Engineer: The target is a type IV pilus assembly PilZ protein from Bacillota, possibly just one domain of it, and the binder is a nanobody.

Target sequence: MHVPEGDYEGNYKTHVDEIGKTRLSVYAPHYQGMIIPLQEGTLVEVTFWDDVASYSFMSSVLQRVATPIPMFVLKMPDSIRRVQRRNYVRVSASFPITYQVVEREGLGDLLKGNMLDLSGGGMRFQAKVKLDKGSILYANLELPCGIIGTPGRVCRVEPIEDTKYFSVSVDFYQISERDRDRIIRCVFDIQRDLRKKGLI

Starting nanobody: QVQLVEYGGGSVQAGGYLRLSCVASGSSSTILDMGWYRQAPGKERELVASIFIGGNTNYADSVKGRFTISRDNAKNTVYLQMNSLKPEDTAVYYCAATILDNPDYDYWGQGTQVTVSS

Here is the predicted structure of the unmutated complex.
């Protein structure tokens, strides 16, 4: 629960007690061991989550309930905005990449790798060198939709058995939403092409 | 400790132009991302444009085609060329940067006022 204005502006955790037709109740949140004394009419933004998405709505405090357990009665919202938690589709893909590890002195040497899979959130690729977890790199992905350059952060490095290569998992770091959308579109095109060929 | 100092703010008539610059100092580590954010009164701070050390740029839709970001990596300086300015561009403009040693922390300048008159 977020209080956007007033003396108690801030973010507070709480739980829903009851949901009615025109109202819902939440337990009164605590801050530093004290119940927050929100007045009737106070505007609040409520954010909640499930396994698939985050949701938010604007409401107001209609009533304060002190007993048997301190609660706020909120106005039932007219609408709930869904803020999607992104679970990106991932596809196996074998496309060239070039990348540079960002080092203390600047961009490092241009290195080559080969993509193993791709999603809107990141990729996995085969590298000739052992990268360190947490490294920042700048990668150019040579995709059918064109070359897309994006920063990334190394989140996992595993040696590939019986080779001198490493499997490097990368989360895209500070990628623009435009470039992310281009990658997602490309992932769906690759997936569709694989289905037409009967490979998935 | 990284310090960011903005230059080039001021007042201008609608349709005019301004060029902002921001100089980063005090970092011994590589600066990853540099960019500009703006905040109008009563509004949330929003991204205007950013540029990564590798050259990748990102623009807000509202400024695309009118503003151009660039950086000089040797001088740790980022520039924002602001053309075809509109009254809605009036805000405090903040420089921001991330560094390699602390890639999840944003460093901020104190901001510079840009005012666009009708």
């Amino acid at each position: 629960m977020h209080v956007p204005e007033g003396d108690y502006e801030g973010n507070y955790k709480t739980h829903v007690d009851e949901i009615g037709k025109t109202r819902l109740s939440v337990y009164a949140p605590h801050y530093q061991g004290m119940i927050i004394p929100l007045q009737e009419g106070t505007l609040v933004e409520v954010t909640f989550w499930d396994d698939v998405a985050s949701y938010s709505f604007m409401s107001s405090v209609l009533q304060r309930v002190a007993t048997p357990i301190p609660m706020f009665v909120l106005k039932m919202p007219d609408s709930i905005r869904r803020v999607q938690r992104r679970n990106y589709v991932r596809v196996s893909a074998s496309f060239p990449i070039t990348y540079q590890v960002v080092e203390r002195e600047g961009l490092g040497d241009l290195l080559k790798g080969n993509m193993l899979d791709l999603s809107g959130g990141g990729m996995r690729f085969q590298a000739k060198v052992k990268l360190d977890k947490g490294s920042i790199l700048y990668a150019n992905l040579e995709l059918p939709c064109g070359i897309i350059g994006t920063p990334g952060r190394v989140c996992r490095v595993e040696p590939i058995e019986d080779t001198k290569y490493f499997s490097v998992s990368v989360d895209f770091y500070q990628i623009s939403e435009r470039d992310r959308d281009r990658i997602i579109r490309c992932v769906f095109d690759i997936q569709r092409d694989l289905r037409k060929k009967g490979l998935i | 400790q990284v310090q960011l100092v903005e230059y080039g703010g001021g007042s201008v008539q609608a349709g005019g132009y301004l060029r902002l610059s921001c100089v980063a100092s005090g970092s011994s580590s590589t600066i990853l991302d540099m960019g500009w954010y703006r905040q109008a009164p009563g509004k949330e701070r929003e991204l205007v444009a950013s540029i990564f050390i590798g050259g990748n740029t990102n623009y807000a839709d509202s400024v695309k085609g009118r503003f151009t970001i660039s950086r000089d990596n040797a001088k740790n300086t980022v520039y924002l060329q602001m053309n075809s300015l509109k009254p809605e561009d009036t805000a405090v403009y903040y420089c921001a940067a991330t560094i390699l040693d602390n890639p999840d922390y944003d460093y901020w300048g104190q901001g510079t006022q840009v005012t666009v008159s009708s």

Where is the site?

Analyst: It spans target strands bearing Val102, Ile136, Tyr138 and Tyr173, plus neighbouring loops. Numbering is sequential along each chain, not by an antibody scheme. All structures and binding verdicts here are computed, not measured.

Engineer: What happens with p.Leu32Lys + p.Gly54Thr + p.Leu100Phe + p.Pro103Phe in the binder?

Analyst: Binder Leu32 and Leu100 both rest against target Val102 and Ile136, Pro103 meets Tyr173, and Gly54 grazes Leu107. The combination is predicted to be very harmful, leaving no reliable pose. Burying lysine's charge among hydrophobic residues may contribute.

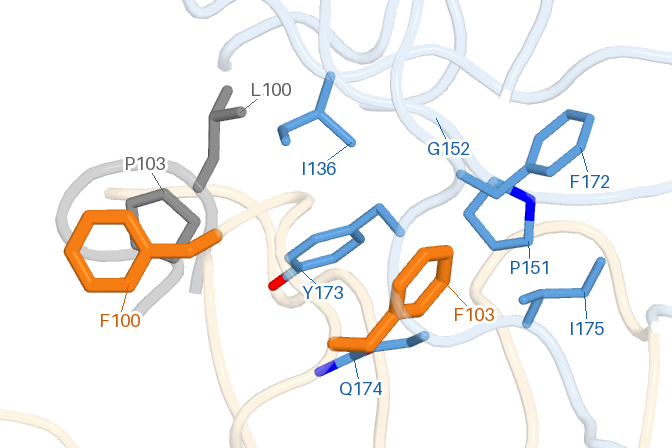
The p.Pro103Phe + p.Leu100Phe sites near target Ile136 and Tyr173, with old side chains gray, new ones orange and target residues blue. Throughout, dashed lines are the polar contacts of just the one model drawn; some don't hold up in repeat predictions, and the text doesn't count them.

Engineer: And p.Phe52Trp + p.Ile53Trp + p.Leu100Ile + p.Asp104Asn?

Analyst: In CDR2, Phe52 contacts target Tyr138, Pro151 and Tyr173, and Ile53 contacts Leu107. In CDR3, Leu100 covers Val102, and Asp104 forms a salt bridge with Arg153. This design is far less likely to bind, by the model, and its placement is uncertain. Bulky tryptophans or the lost charge could be responsible.

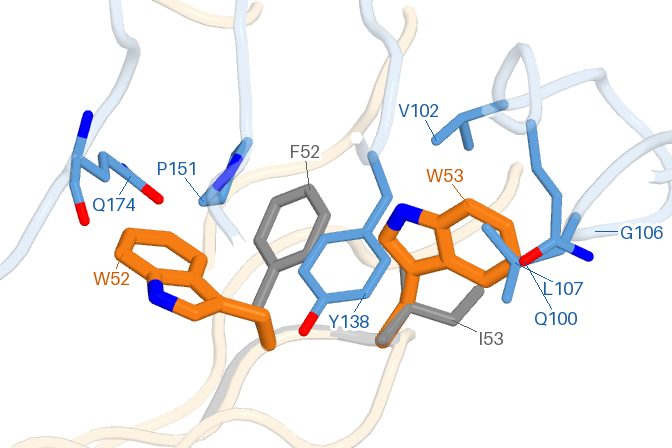
The p.Phe52Trp + p.Ile53Trp sites beside target Leu107, Tyr138 and Pro151.

Engineer: What about p.Ile53Phe alone?

Analyst: Ile53 leans on target Leu107. The substitution is expected to hurt badly. The ring adds contact with Gly106, but binder Thr30 loses its hydrogen bond there and Phe52 leaves Tyr173, suggesting disturbed neighbours.

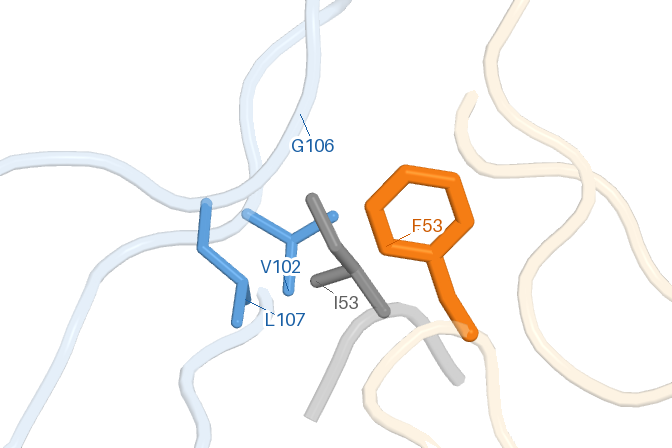
The p.Ile53Phe site with target Val102, Gly106 and Leu107.

Engineer: How does p.Leu32Tyr + p.Asp33Gly + p.Thr98Ser + p.Pro103Lys fare?

Analyst: Leu32 and Pro103 share target Tyr173, while Asp33 and, faintly, Thr98 touch Gln174. The design is far inferior by the score, with no dependable pose. Disrupted packing around Tyr173 is one possible cause.

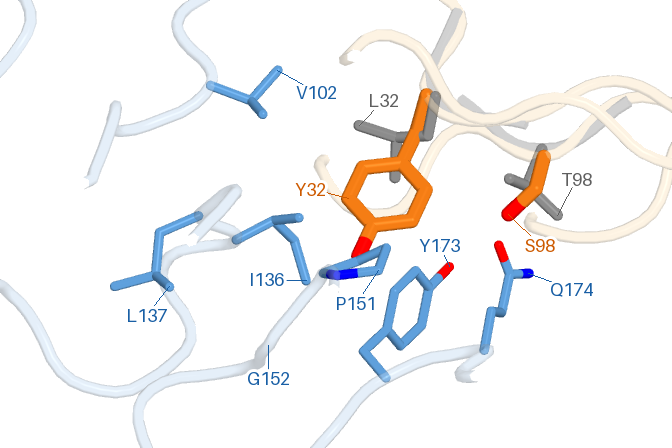
The p.Leu32Tyr + p.Thr98Ser sites near target Ile136, Tyr173 and Gln174.

Engineer: Take p.Thr30Glu + p.Ile53Phe + p.Gly54Ile + p.Thr98His.

Analyst: Thr30, in CDR1, hydrogen-bonds to the backbone of target Glu103, Arg104 and Gly106. Ile53 and Gly54 border Leu107, and Thr98 skims Gln174. These changes are predicted to be severely harmful, and the binder has no clear placement. All four add bulk, so crowding is plausible.

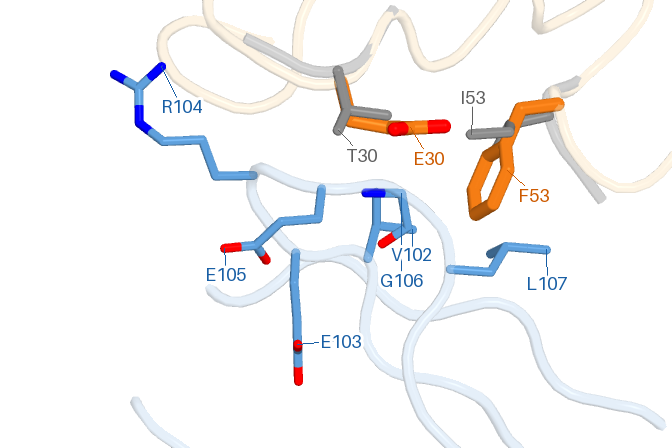
The p.Thr30Glu + p.Ile53Phe sites along target Val102 to Leu107.

Engineer: What of p.Ser28Asn + p.Ser29Leu + p.Asp33Asn + p.Leu100Phe?

Analyst: Ser28 hydrogen-bonds to target Arg104, which Ser29 brushes. Asp33 meets Gln174, and Leu100 touches Val102, Glu103 and Ile136. Together the substitutions are predicted to be harmless, with no real gain. Asn28 loses the Arg104 bonds, Asn33 gains one to Gln174, and Phe100 trades Ile136 for Arg104, so the effects may cancel.

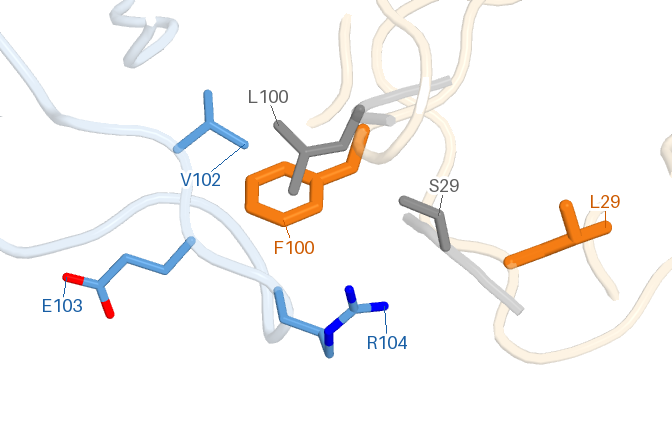
The p.Leu100Phe + p.Ser29Leu sites by target Val102, Glu103 and Arg104.

Engineer: And p.Ser28Thr?

Analyst: Ser28 bonds to target Arg104 through backbone and side chain. The design is about as likely to bind, by the model. Thr28 only grazes Arg104, so those bonds look dispensable, though new contacts elsewhere may compensate.

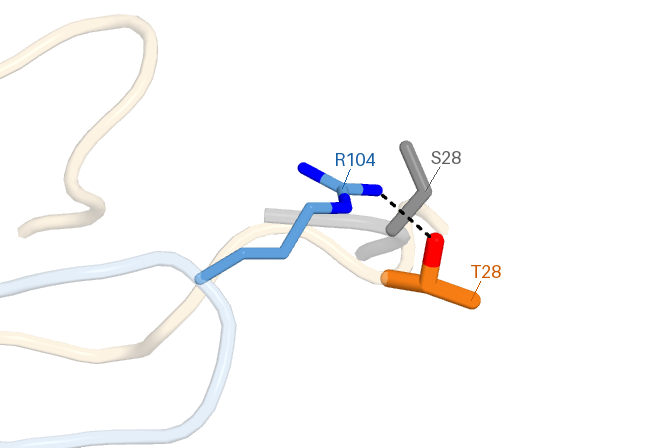
The p.Ser28Thr site next to target Arg104.

Engineer: What does p.Asp104Glu do?

Analyst: Asp104 pairs with target Arg153. Lengthening it is expected to hurt. Glutamate keeps the salt bridge and adds contacts with Arg81 and Arg82, so the contacts don't explain the decline.

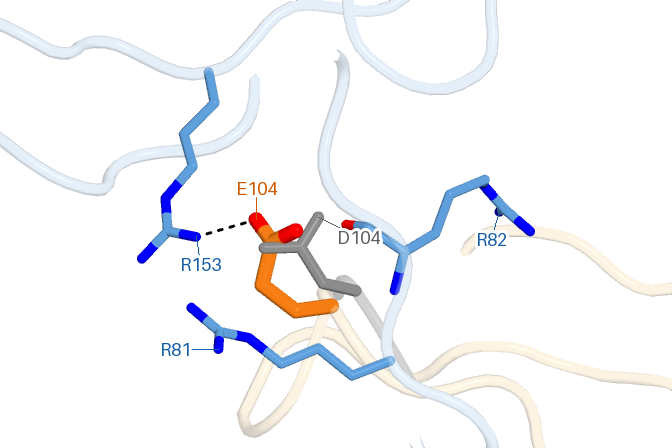
The p.Asp104Glu site among target Arg81, Arg82 and Arg153.

Engineer: How about p.Leu32Val?

Analyst: Leu32, in CDR1, nestles against target Val102, Ile136 and Tyr173. Valine is far inferior by the score. It hardly reaches the last two, and the binder shifts. This hydrophobic patch probably needs leucine's length.

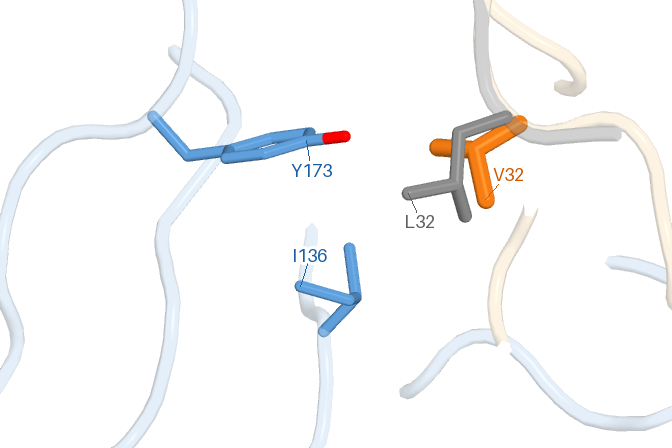
The p.Leu32Val site facing target Ile136 and Tyr173.

Engineer: And p.Asn56Ser?

Analyst: Asn56, in CDR2, lies against target Tyr138 and hydrogen-bonds to the Gly149 backbone. The substitution is predicted to be helpful, giving a new best design so far. Serine keeps Tyr138 but drops the bond, so the contacts leave the gain unexplained.

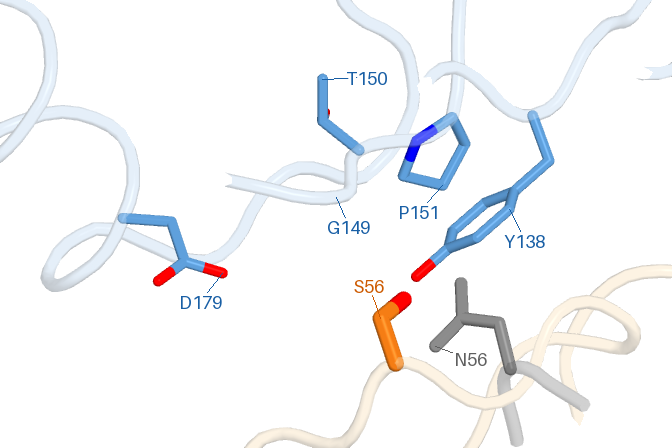
The p.Asn56Ser site near target Tyr138 and Gly149.

Engineer: Building on that, what about p.Phe52Val + p.Ser56Arg + p.Asn58Ala + p.Tyr105Leu?

Analyst: Phe52 and Ser56 share target Tyr138, Asn58 touches Ser176, and Tyr105 touches Ser79. The design is much less likely to bind, by the model, and no trustworthy pose emerges. Losing the Phe52 ring is one suspect among four.

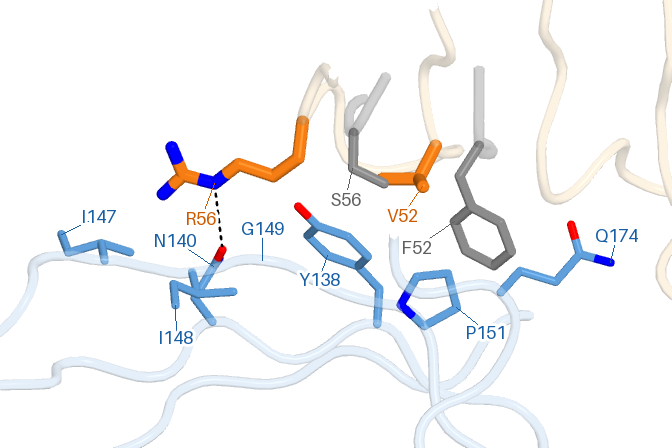
The p.Phe52Val + p.Ser56Arg sites around target Tyr138, Gly149 and Pro151.

Engineer: Consider p.Ser28Asp + p.Ser29Ala + p.Phe52Pro + p.Ile53Tyr.

Analyst: Both serines sit by target Arg104, Phe52 covers Tyr138, Pro151 and Tyr173, and Ile53 meets Leu107. This set is expected to hurt greatly, with the pose unresolved. Proline might distort CDR2 as well as removing a ring.

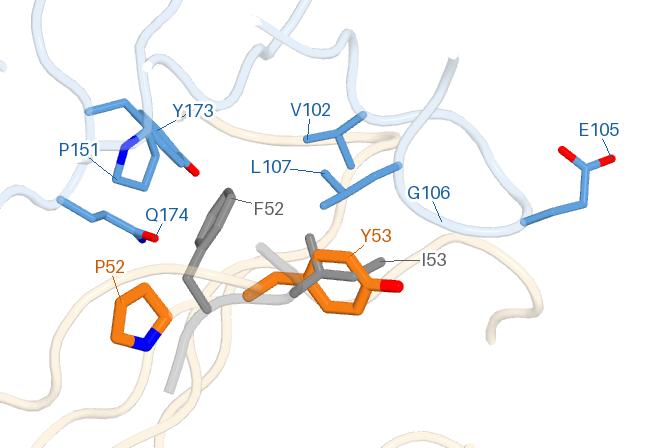
The p.Phe52Pro + p.Ile53Tyr sites near target Leu107, Pro151 and Tyr173.

Engineer: What happens with p.Thr30Glu + p.Asp33Asn + p.Ser56Phe + p.Thr98Asn?

Analyst: Thr30 bonds to the target backbone around Arg104, Asp33 and Thr98 engage Gln174, and Ser56 touches Tyr138. The design is level with the best design so far by the score. Glu30 loses the backbone bonds, both asparagines bond to Gln174, and Phe56 adds Leu107. A new salt bridge from binder Asp61 to target Arg178 may help offset the loss.

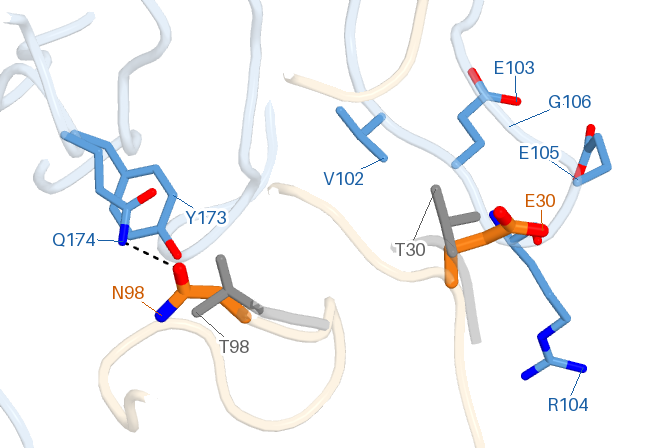
The p.Thr30Glu + p.Thr98Asn sites near target Arg104, Tyr173 and Gln174.

Engineer: And p.Ile53Phe with Ser56 in place?

Analyst: Ile53 still rests on target Leu107. The change is again predicted to be very harmful. Phe53 touches Gly106 and Leu107, this time without losses elsewhere, so disturbed neighbours cannot be the whole explanation.

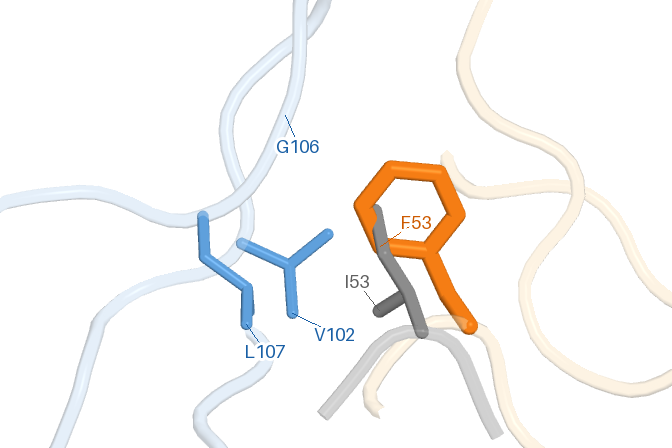
The p.Ile53Phe site beside target Gly106 and Leu107.

Engineer: What about p.Ser28Thr + p.Ile53Phe + p.Gly55Val + p.Asp106Arg?

Analyst: Ser28 bonds to target Arg104, and Ile53 meets Leu107. Gly55 skims Tyr138, and Asp106 lies loosely near Asp78 and Gln174. This design is superior by the score and becomes the best design so far. Phe53 now reaches Val102 too, while Val55 presses on Leu107 and Tyr138, its backbone bonding to the latter. Thr28 and Arg106 make little contact. Val55 may complete a hydrophobic cluster that suits Phe53, but no design isolates its contribution.

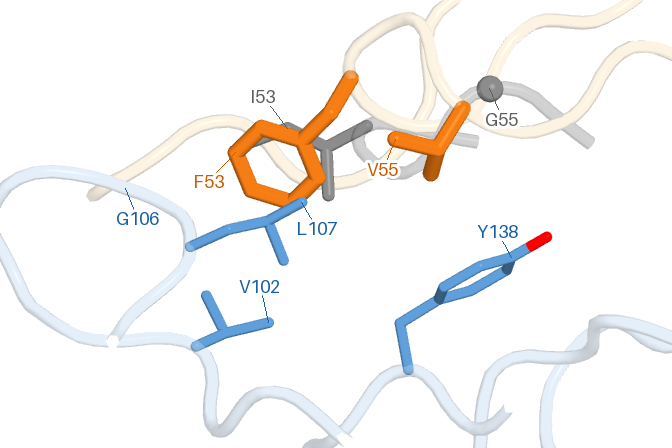
The p.Ile53Phe + p.Gly55Val sites against target Val102, Leu107 and Tyr138.

Engineer: From there, what does p.Phe52Leu do?

Analyst: Phe52 sits against target Tyr138 and Pro151. Leucine is expected to hurt considerably. It keeps only Pro151, and binder Val55 loses Leu107. The broad ring probably supports the surrounding packing.

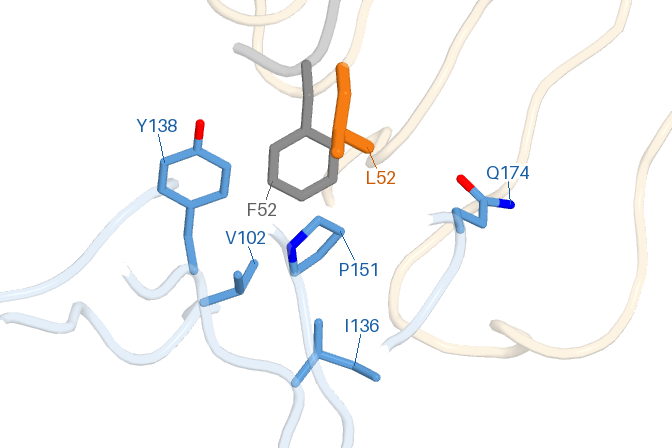
The p.Phe52Leu site near target Tyr138 and Pro151.

Engineer: And p.Ser56Tyr?

Analyst: Ser56 touches only target Tyr138. With tyrosine, the design is more likely to bind, by the model, and is now the best design so far. Tyr56 extends over Gly149, Thr150, Pro151 and Ile175, and hydrogen-bonds to Ser176 and Asp179. A ring with a polar tip appears to suit this mixed surface. The earlier Phe56 lacks that tip and makes neither bond, though it comes with other substitutions.

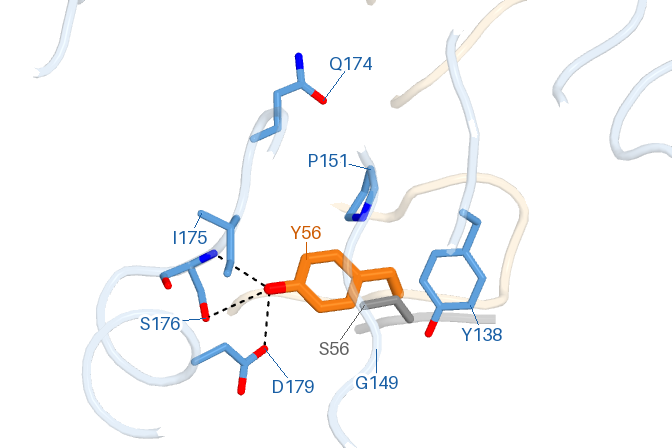
The p.Ser56Tyr site among target Tyr138, Pro151, Ser176 and Asp179.

Engineer: How does p.Arg106Phe fare?

Analyst: Arg106, in CDR3, just brushes target Gln174. The swap is predicted to be harmless but no improvement, so arginine stays. Phenylalanine makes equally little contact, suggesting a peripheral position.

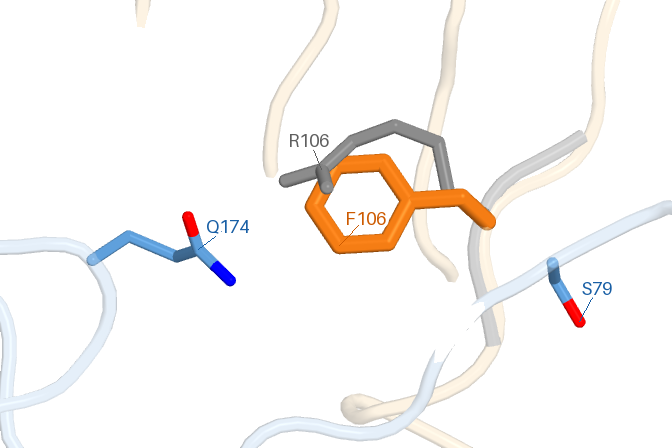
The p.Arg106Phe site near target Ser79 and Gln174.

Engineer: Which design is best overall?

Analyst: The one carrying p.Ser28Thr + p.Ile53Phe + p.Gly55Val + p.Asn56Tyr + p.Asp106Arg. It is far superior to the start by the score, with a confidently predicted interface.

Its sequence: QVQLVEYGGGSVQAGGYLRLSCVASGSTSTILDMGWYRQAPGKERELVASIFFGVYTNYADSVKGRFTISRDNAKNTVYLQMNSLKPEDTAVYYCAATILDNPDYRYWGQGTQVTVSS

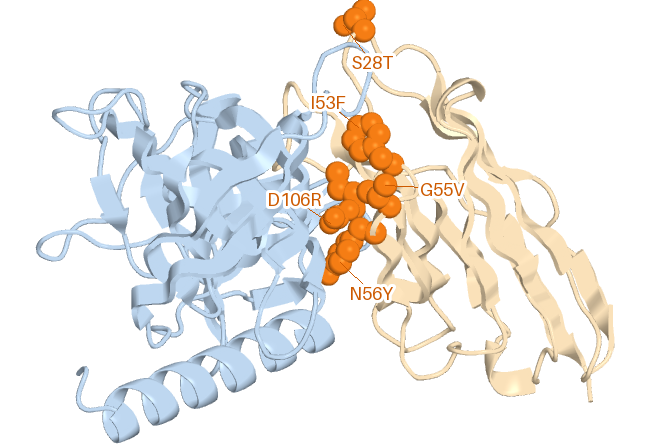
The final complex, with the target pale blue, the binder pale orange and side chains that differ from the start as orange spheres.

Engineer: So what does this target want from a binder?

Analyst: The predictions favor hydrophobic cover for target Val102, Leu107, Ile136, Tyr138, Pro151 and Tyr173. On the binder, that means leucine's reach at 32 and a phenylalanine ring at 52, supported by Leu100 and Pro103. Phe53 is favored only in the combination that includes Val55.

Around that core, they favor tyrosine at 56 for target Ser176 and Asp179, and the short acid Asp104 for Arg153. Binder Thr30 and Asp33 add hydrogen bonds but seem replaceable, and positions 28 and 106 look tolerant. The predictions argue against shrinking binder residues 32 or 52, lengthening Asp104, or introducing Phe53 on its own.